User: What is the target, and how does the starting design sit on it?

Target, a bacterial 4-carboxymuconolactone decarboxylase: MMPDMMPGRRRLPPCCSKAKPHTSTASDLMSDYERGLAQFRDMVGAERIDALVERFRAVCPDFEKEVVSVVGGRIWTRGGIDLKTRSLCSICVLAALGRTNALALNFDMALNNGANLEEIFEALFQVAVYAGFPAMWDALVMLEEVLAERDAPR

Starting minibinder: GIEALENGGIATMDEIAELAERADRLIAEVEADPTPEALARAREHRRRLARIFKASQTNGQSELHRFLILMVLFELTVKTYEASERKKAAAS

Folding the sequences together gives this model.
Amino acid sequence: MMPDMMPGRRRLPPCCSKAKPHTSTASDLMSDYERGLAQFRDMVGAERIDALVERFRAVCPDFEKEVVSVVGGRIWTRGGIDLKTRSLCSICVLAALGRTNALALNFDMALNNGANLEEIFEALFQVAVYAGFPAMWDALVMLEEVLAERDAPR
Amino acid sequence: GIEALENGGIATMDEIAELAERADRLIAEVEADPTPEALARAREHRRRLARIFKASQTNGQSELHRFLILMVLFELTVKTYEASERKKAAAS
């Protein structure tokens, strides 16, 4: 019996992780923007993300589209590390660069993604080692505000 | 007094100690029983400390005293948040 009666006799390419894009059935039905919006809503909450998206859109619709699509839909949806780990990495970069506005949102996301305060504090110690204790200080000031906002009654 | 600090006055070490002692009592209250009333008292003192800390960044307060005020503020905020989260988890 010849093997050509078996479906799928096509040659699989050698293992190559090069950047040839492909689509799966599920991802063909959602744009990067739709996935990004859903991802941000899951991590931040629909009310807050919808307000943020509206503010971005009022300033620059193309900026809003690219942030939601690329950051949310293509990067934050990657499975190579879990969301908690990705959040801790993001906090470290933002704290080291002093980007305190973005840091506030990313502390909130990290807590929603399952990071606890001890893990966040340990990540900030790593920031202090390489970016200095003033960077950790500025991050702690922002973290306090985030925790107070999360604790505030509505 | 404490009221003057909320309006931008420079805190003395004795005033910082008073703020810390009040924070410690409020932490003990929310840790023992995070009632809505206990949480509200802690959050009010947190807001007071936040105003004092914000003013301290521009009013000539020493760096050491700003650090101490932040430590008091941060501990109260963390303990209040954790007590509130424990209460939410117990209710679900």

Advisor: All structures and binding effects here are computed, not measured. The binder lays its third and fourth helices against a helical face of the target. Binder residues F53, F67, L70, F74 and V78 meet a hydrophobic stretch including the target's L117, W137, L140 and V141, while R43, R46, T77, Y81 and S84 make polar contacts among E144, R150 and D151. Throughout, residues numbered above 100 are the target's and the rest are the binder's. Each trial modifies the template, the best design so far.

User: Does changing R to L at position 43 enhance affinity?

Advisor: No, predicted affinity is greatly diminished. R43, in helix 3, forms a salt bridge with D151 and a hydrogen bond to its backbone. Leucine still touches D151 and P153 but can make neither bond. Y81's hydrogen bond to R150 also disappears.

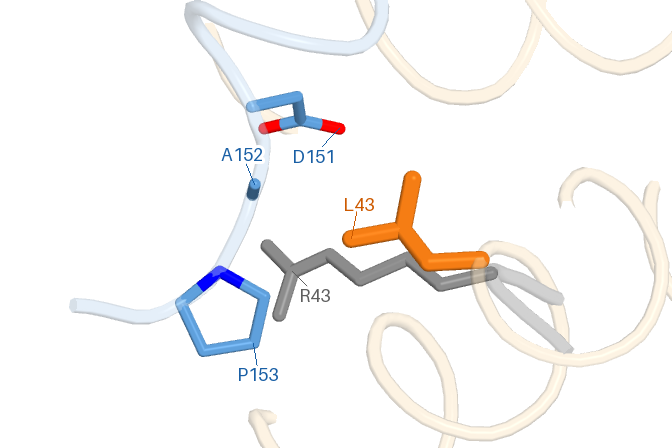
R to L at position 43 beside D151, A152 and P153, with the old side chain gray, the new orange and the target's residues blue. The close-ups each come from a single predicted structure, whose polar contacts are dashed; only those that persist from model to model count as bonds in the text.

User: Is binding better or worse with R to L at position 43 plus F to L at position 74?

Advisor: Neither; it is predicted to be about the same, so the template stays. The salt bridge is again missing, and L74, in helix 4, keeps phenylalanine's contacts with L140 and E144 but not L143. Compared with the previous trial, L74 appears to offset the loss of R43.

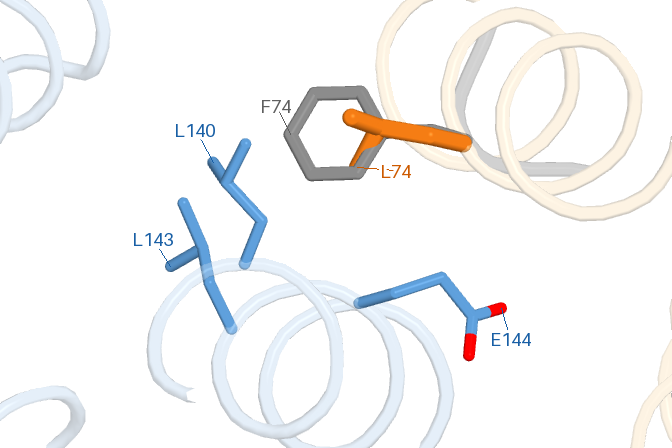
F to L at position 74, with L140, L143 and E144.

User: Would R to N at position 46 with E to K at position 82 loosen the hold?

Advisor: Yes, the modelled hold loosens. Short, neutral asparagine gives up R46's salt bridge with E144 and only grazes A148. K82 stays against L117 and gains a salt bridge with E118, which apparently does not compensate.

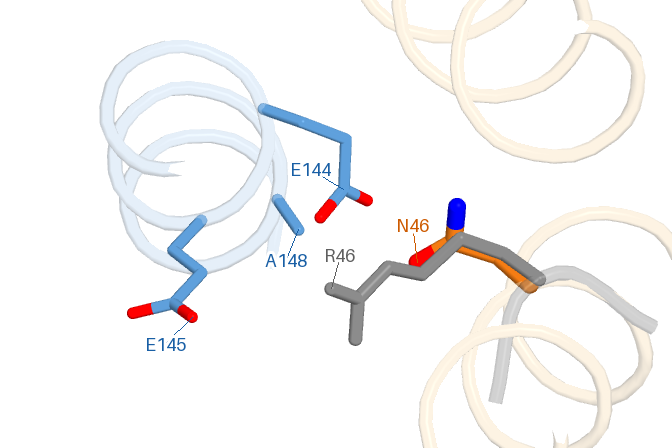
R to N at position 46, with E144, E145 and A148.

User: In which direction do F to Y at position 67 and T to H at position 77 push binding?

Advisor: Sharply downward in the prediction, with no reliable placement of the binder. F67 rests on W137, while T77 hydrogen-bonds to E144 and nestles against L147 and A148. Histidine may be too bulky there, but either change could be responsible.

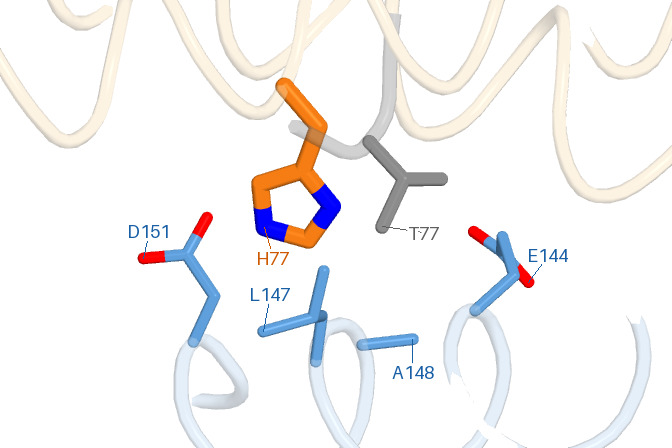
T to H at position 77, with E144, L147, A148 and D151.

User: Would a variant with E to A at position 37 and F to L at position 74 outcompete the template?

Advisor: Plausibly yes; it is predicted to bind better and becomes the template. Position 37 has no lasting target contact either way. L74 trades L143 for F121, which V78 now reaches too. The smaller leucine may let helix 4 settle closer, consistent with the second trial.

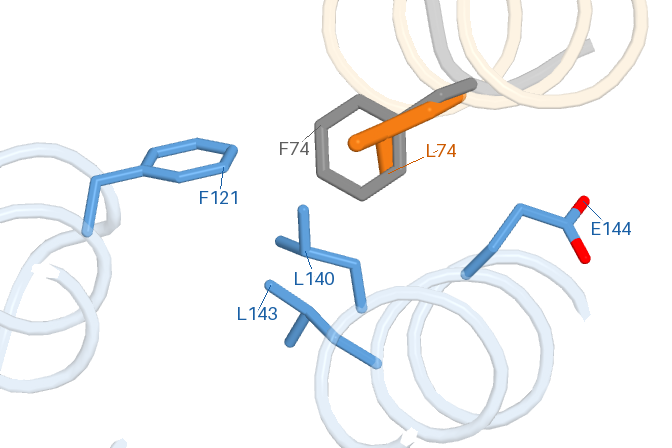
F to L at position 74, with F121, L140, L143 and E144.

User: On this template, does R to L at position 43 enhance affinity?

Advisor: No, computed affinity is diminished. Leucine merely lies against D151 where arginine made a salt bridge, so the charge pairing seems to matter even with L74 present.

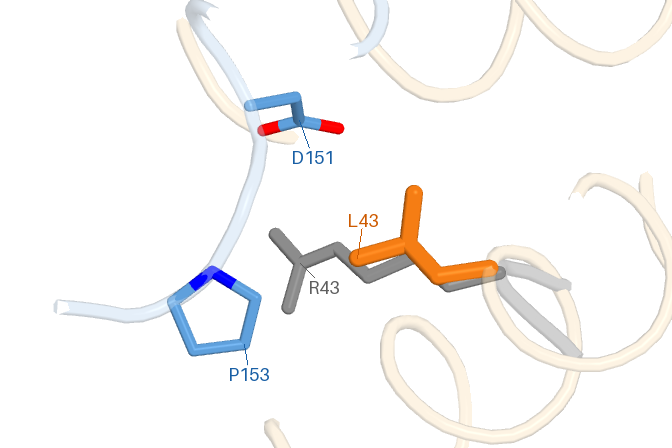
R to L at position 43, with D151 and P153.

User: Is binding better or worse with Y to Q at position 81?

Advisor: Much worse, by prediction. Y81 spreads across L147, R150 and D151 and hydrogen-bonds to R150. Glutamine only brushes L147 and D151, while V78 loses F121 and E82 loses L117. The broad ring probably steadies this end of helix 4.

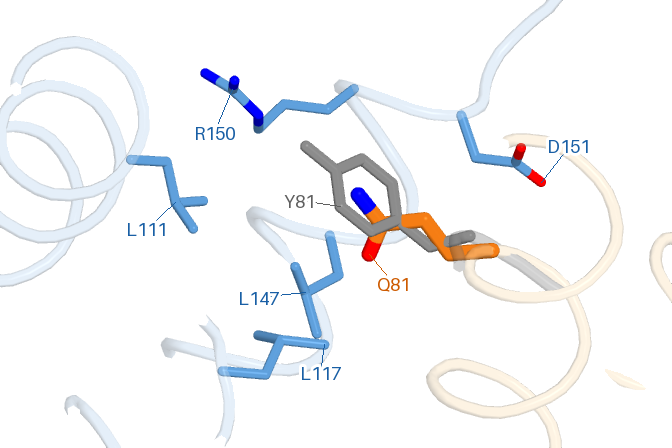
Y to Q at position 81, with L111, L117, L147, R150 and D151.

User: Would F to I at position 67 loosen the hold?

Advisor: Yes, the predicted hold loosens greatly, and no convincing binding mode emerges. Isoleucine is hydrophobic too, so W137 may need phenylalanine's particular flat, nonpolar ring against it.

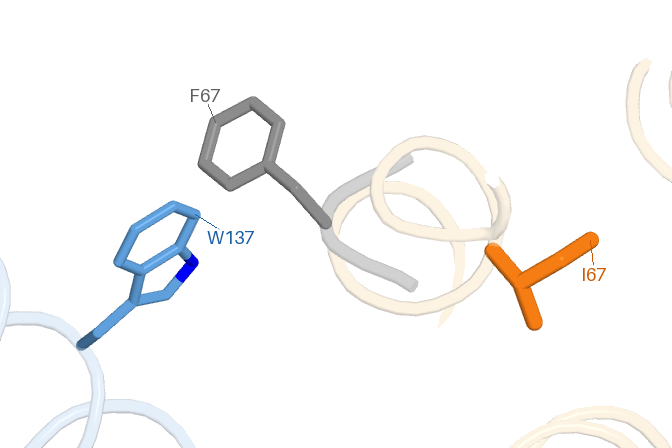
F to I at position 67, laid onto the earlier design's pose, with W137.

User: Which way do R to L at position 43 and E to Q at position 82 push binding?

Advisor: Downward, as modelled. Q82 keeps the contact with L117, but L43 loses the D151 salt bridge and hardly reaches P153, and V78 leaves F121. Given the earlier trials, losing R43 is the likelier cause.

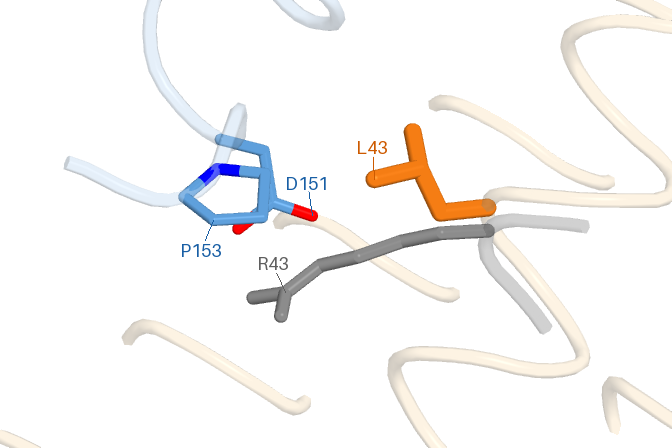
R to L at position 43, with D151 and P153.

User: Would R to N at position 43 with L to K at position 73 outcompete the template?

Advisor: No, it is predicted to lose badly, and its position on the target is uncertain. Asparagine cannot replace the salt bridge with D151. Lysine might in principle pair with E144, which L73 lies against, but nothing here shows that it does.

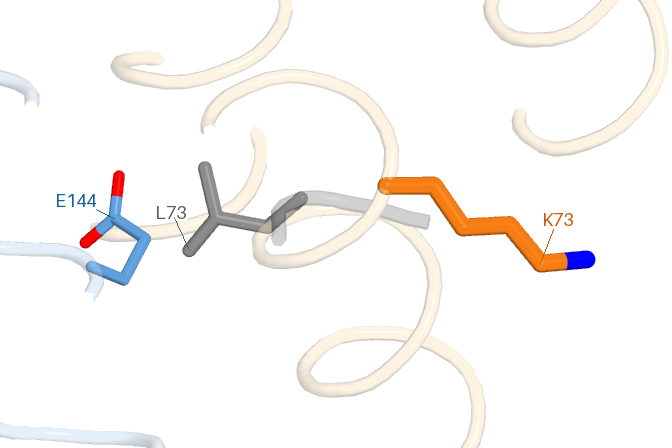
L to K at position 73, laid onto the earlier design's pose, with E144.

User: Do R to I at position 46 and L to Y at position 74 enhance affinity?

Advisor: No, expected affinity is greatly diminished, with no dependable pose. Isoleucine removes the charge that pairs with E144, and tyrosine may crowd leucine's place among F121, L140 and E144. Their effects cannot be separated.

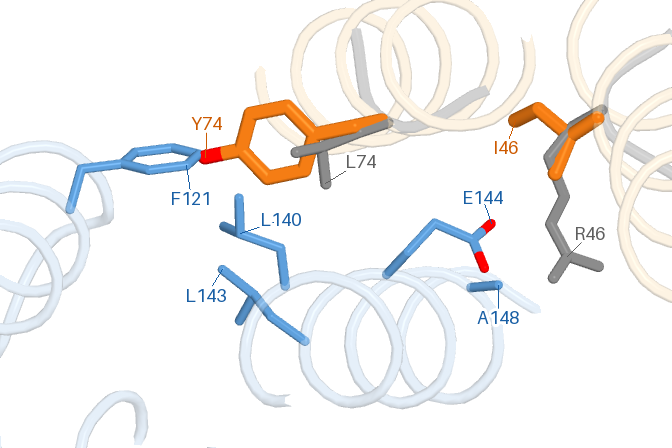
L to Y at position 74 and R to I at position 46, laid onto the earlier design's pose, with F121, L140, L143, E144 and A148.

User: Is binding better or worse with E to D at position 15 and L to G at position 70?

Advisor: Better; predicted binding improves, and this becomes the template. Position 15, in helix 2, makes no steady target contact. Glycine gives up most of L70's packing on W137 and V141, but M71 now meets W137. R46 switches its salt bridge from E144 to D151, V78 loses F121, and Y81 packs less on R150. Removing bulk may let the binder reseat, though neither change is tested alone.

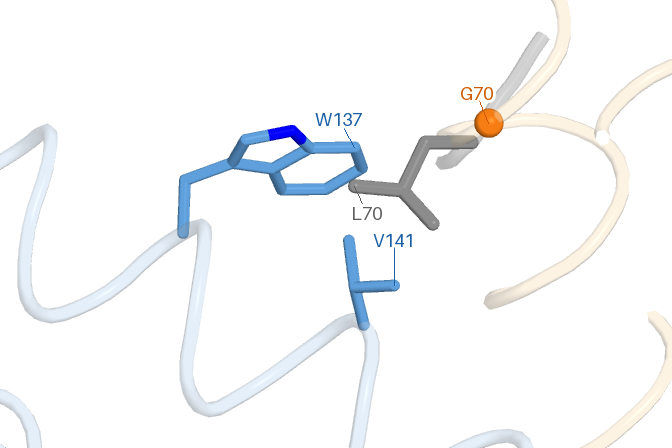
L to G at position 70, with W137 and V141.

User: Would L to V at position 74 with T to S at position 80 loosen the hold?

Advisor: Yes, the computed hold loosens. V74 keeps E144 but touches W137 instead of L140, and S80 loses threonine's faint contact with D151. R46 swings back to E144, and V78 regains F121. Valine may be too short to reach L140, though serine could contribute to the decline.

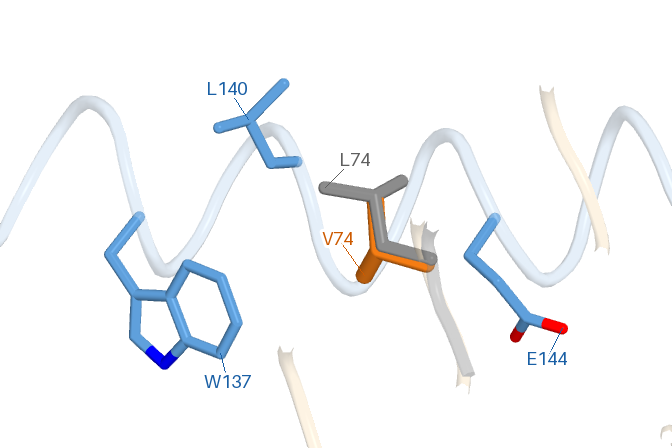
L to V at position 74, with W137, L140 and E144.

User: In which direction do F to L at position 53 and L to A at position 74 push binding?

Advisor: Steeply downward in the prediction, leaving no well-defined complex. F53 covers V141, and L74 covers L140 and E144. Shrinking both probably leaves too little hydrophobic contact.

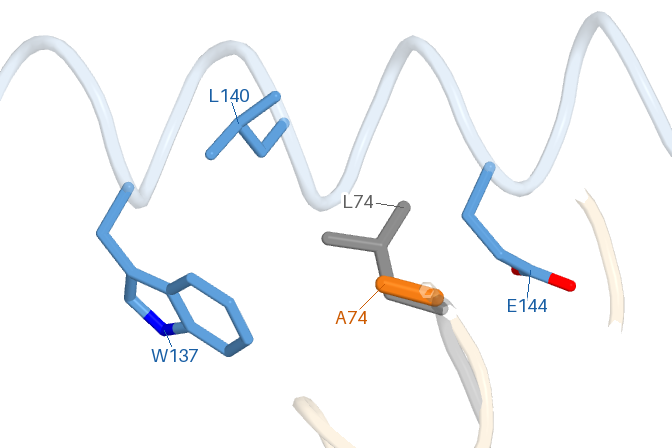
L to A at position 74, laid onto the earlier design's pose, with W137, L140 and E144.

User: With G70 in place, would R to L at position 43 outcompete the template?

Advisor: No, the prediction is that it would lose. Leucine touches D151 without arginine's salt bridge or backbone hydrogen bond. R46 also leaves D151 for E144, so that aspartate loses both charged partners.

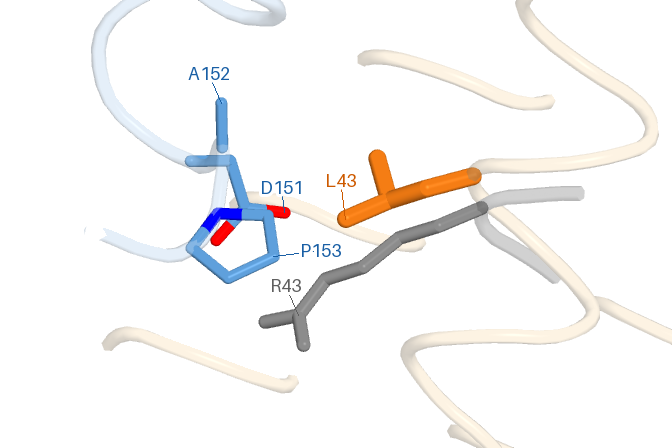
R to L at position 43, with D151, A152 and P153.

User: Does M to R at position 71 enhance affinity?

Advisor: Yes, predicted affinity is enhanced, and the change is kept. M71 packs against W137, whereas arginine only skims it, so the contacts do not explain the gain.

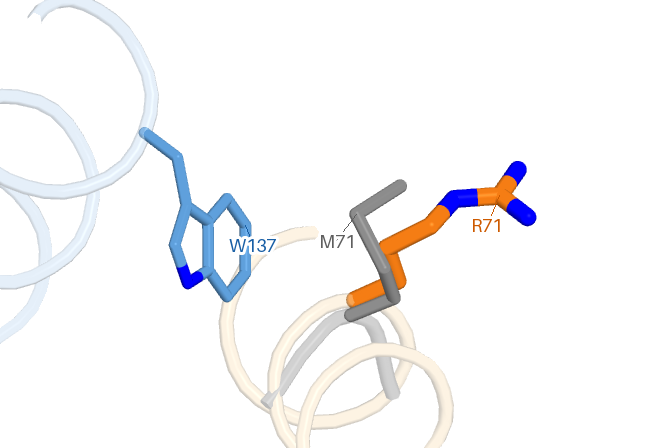
M to R at position 71, with W137.

User: Which design comes out best overall?

Advisor: That last variant, which has a confidently modelled interface and is predicted to bind far better than the start. It carries E to D at position 15, E to A at position 37, L to G at position 70, M to R at position 71 and F to L at position 74.

Final design: GIEALENGGIATMDDIAELAERADRLIAEVEADPTPAALARAREHRRRLARIFKASQTNGQSELHRFLIGRVLLELTVKTYEASERKKAAAS

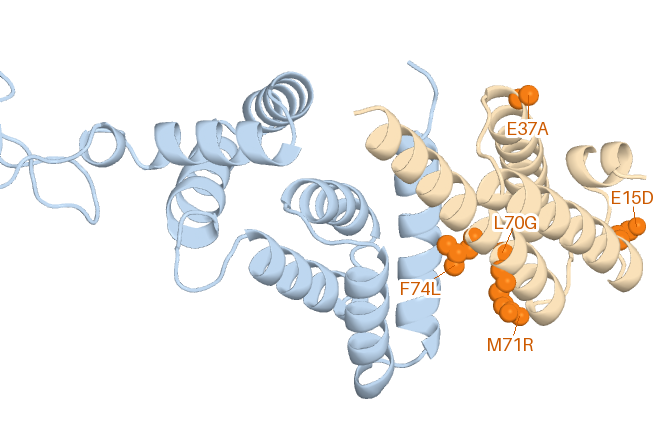
The whole final complex, with the target pale blue, the binder pale orange and side chains that differ from the start as orange spheres.

User: What does this target want from a binder?

Advisor: The predictions favor arginine at 43 to pair with D151, phenylalanine at 67 against W137, medium-sized leucine at 74 over L140, and tyrosine at 81 spanning L147 and R150. They also support keeping R46 near the target's acidic residues, F53 on V141, and L73 and T77 against E144, although these were changed only in pairs. Beside W137, they favor arginine over methionine at 71 and accommodate glycine at 70, so more packing is not always better. They argue against removing the charge at 43 or the rings at 67 and 81 and, less certainly, against going larger or smaller than leucine at 74.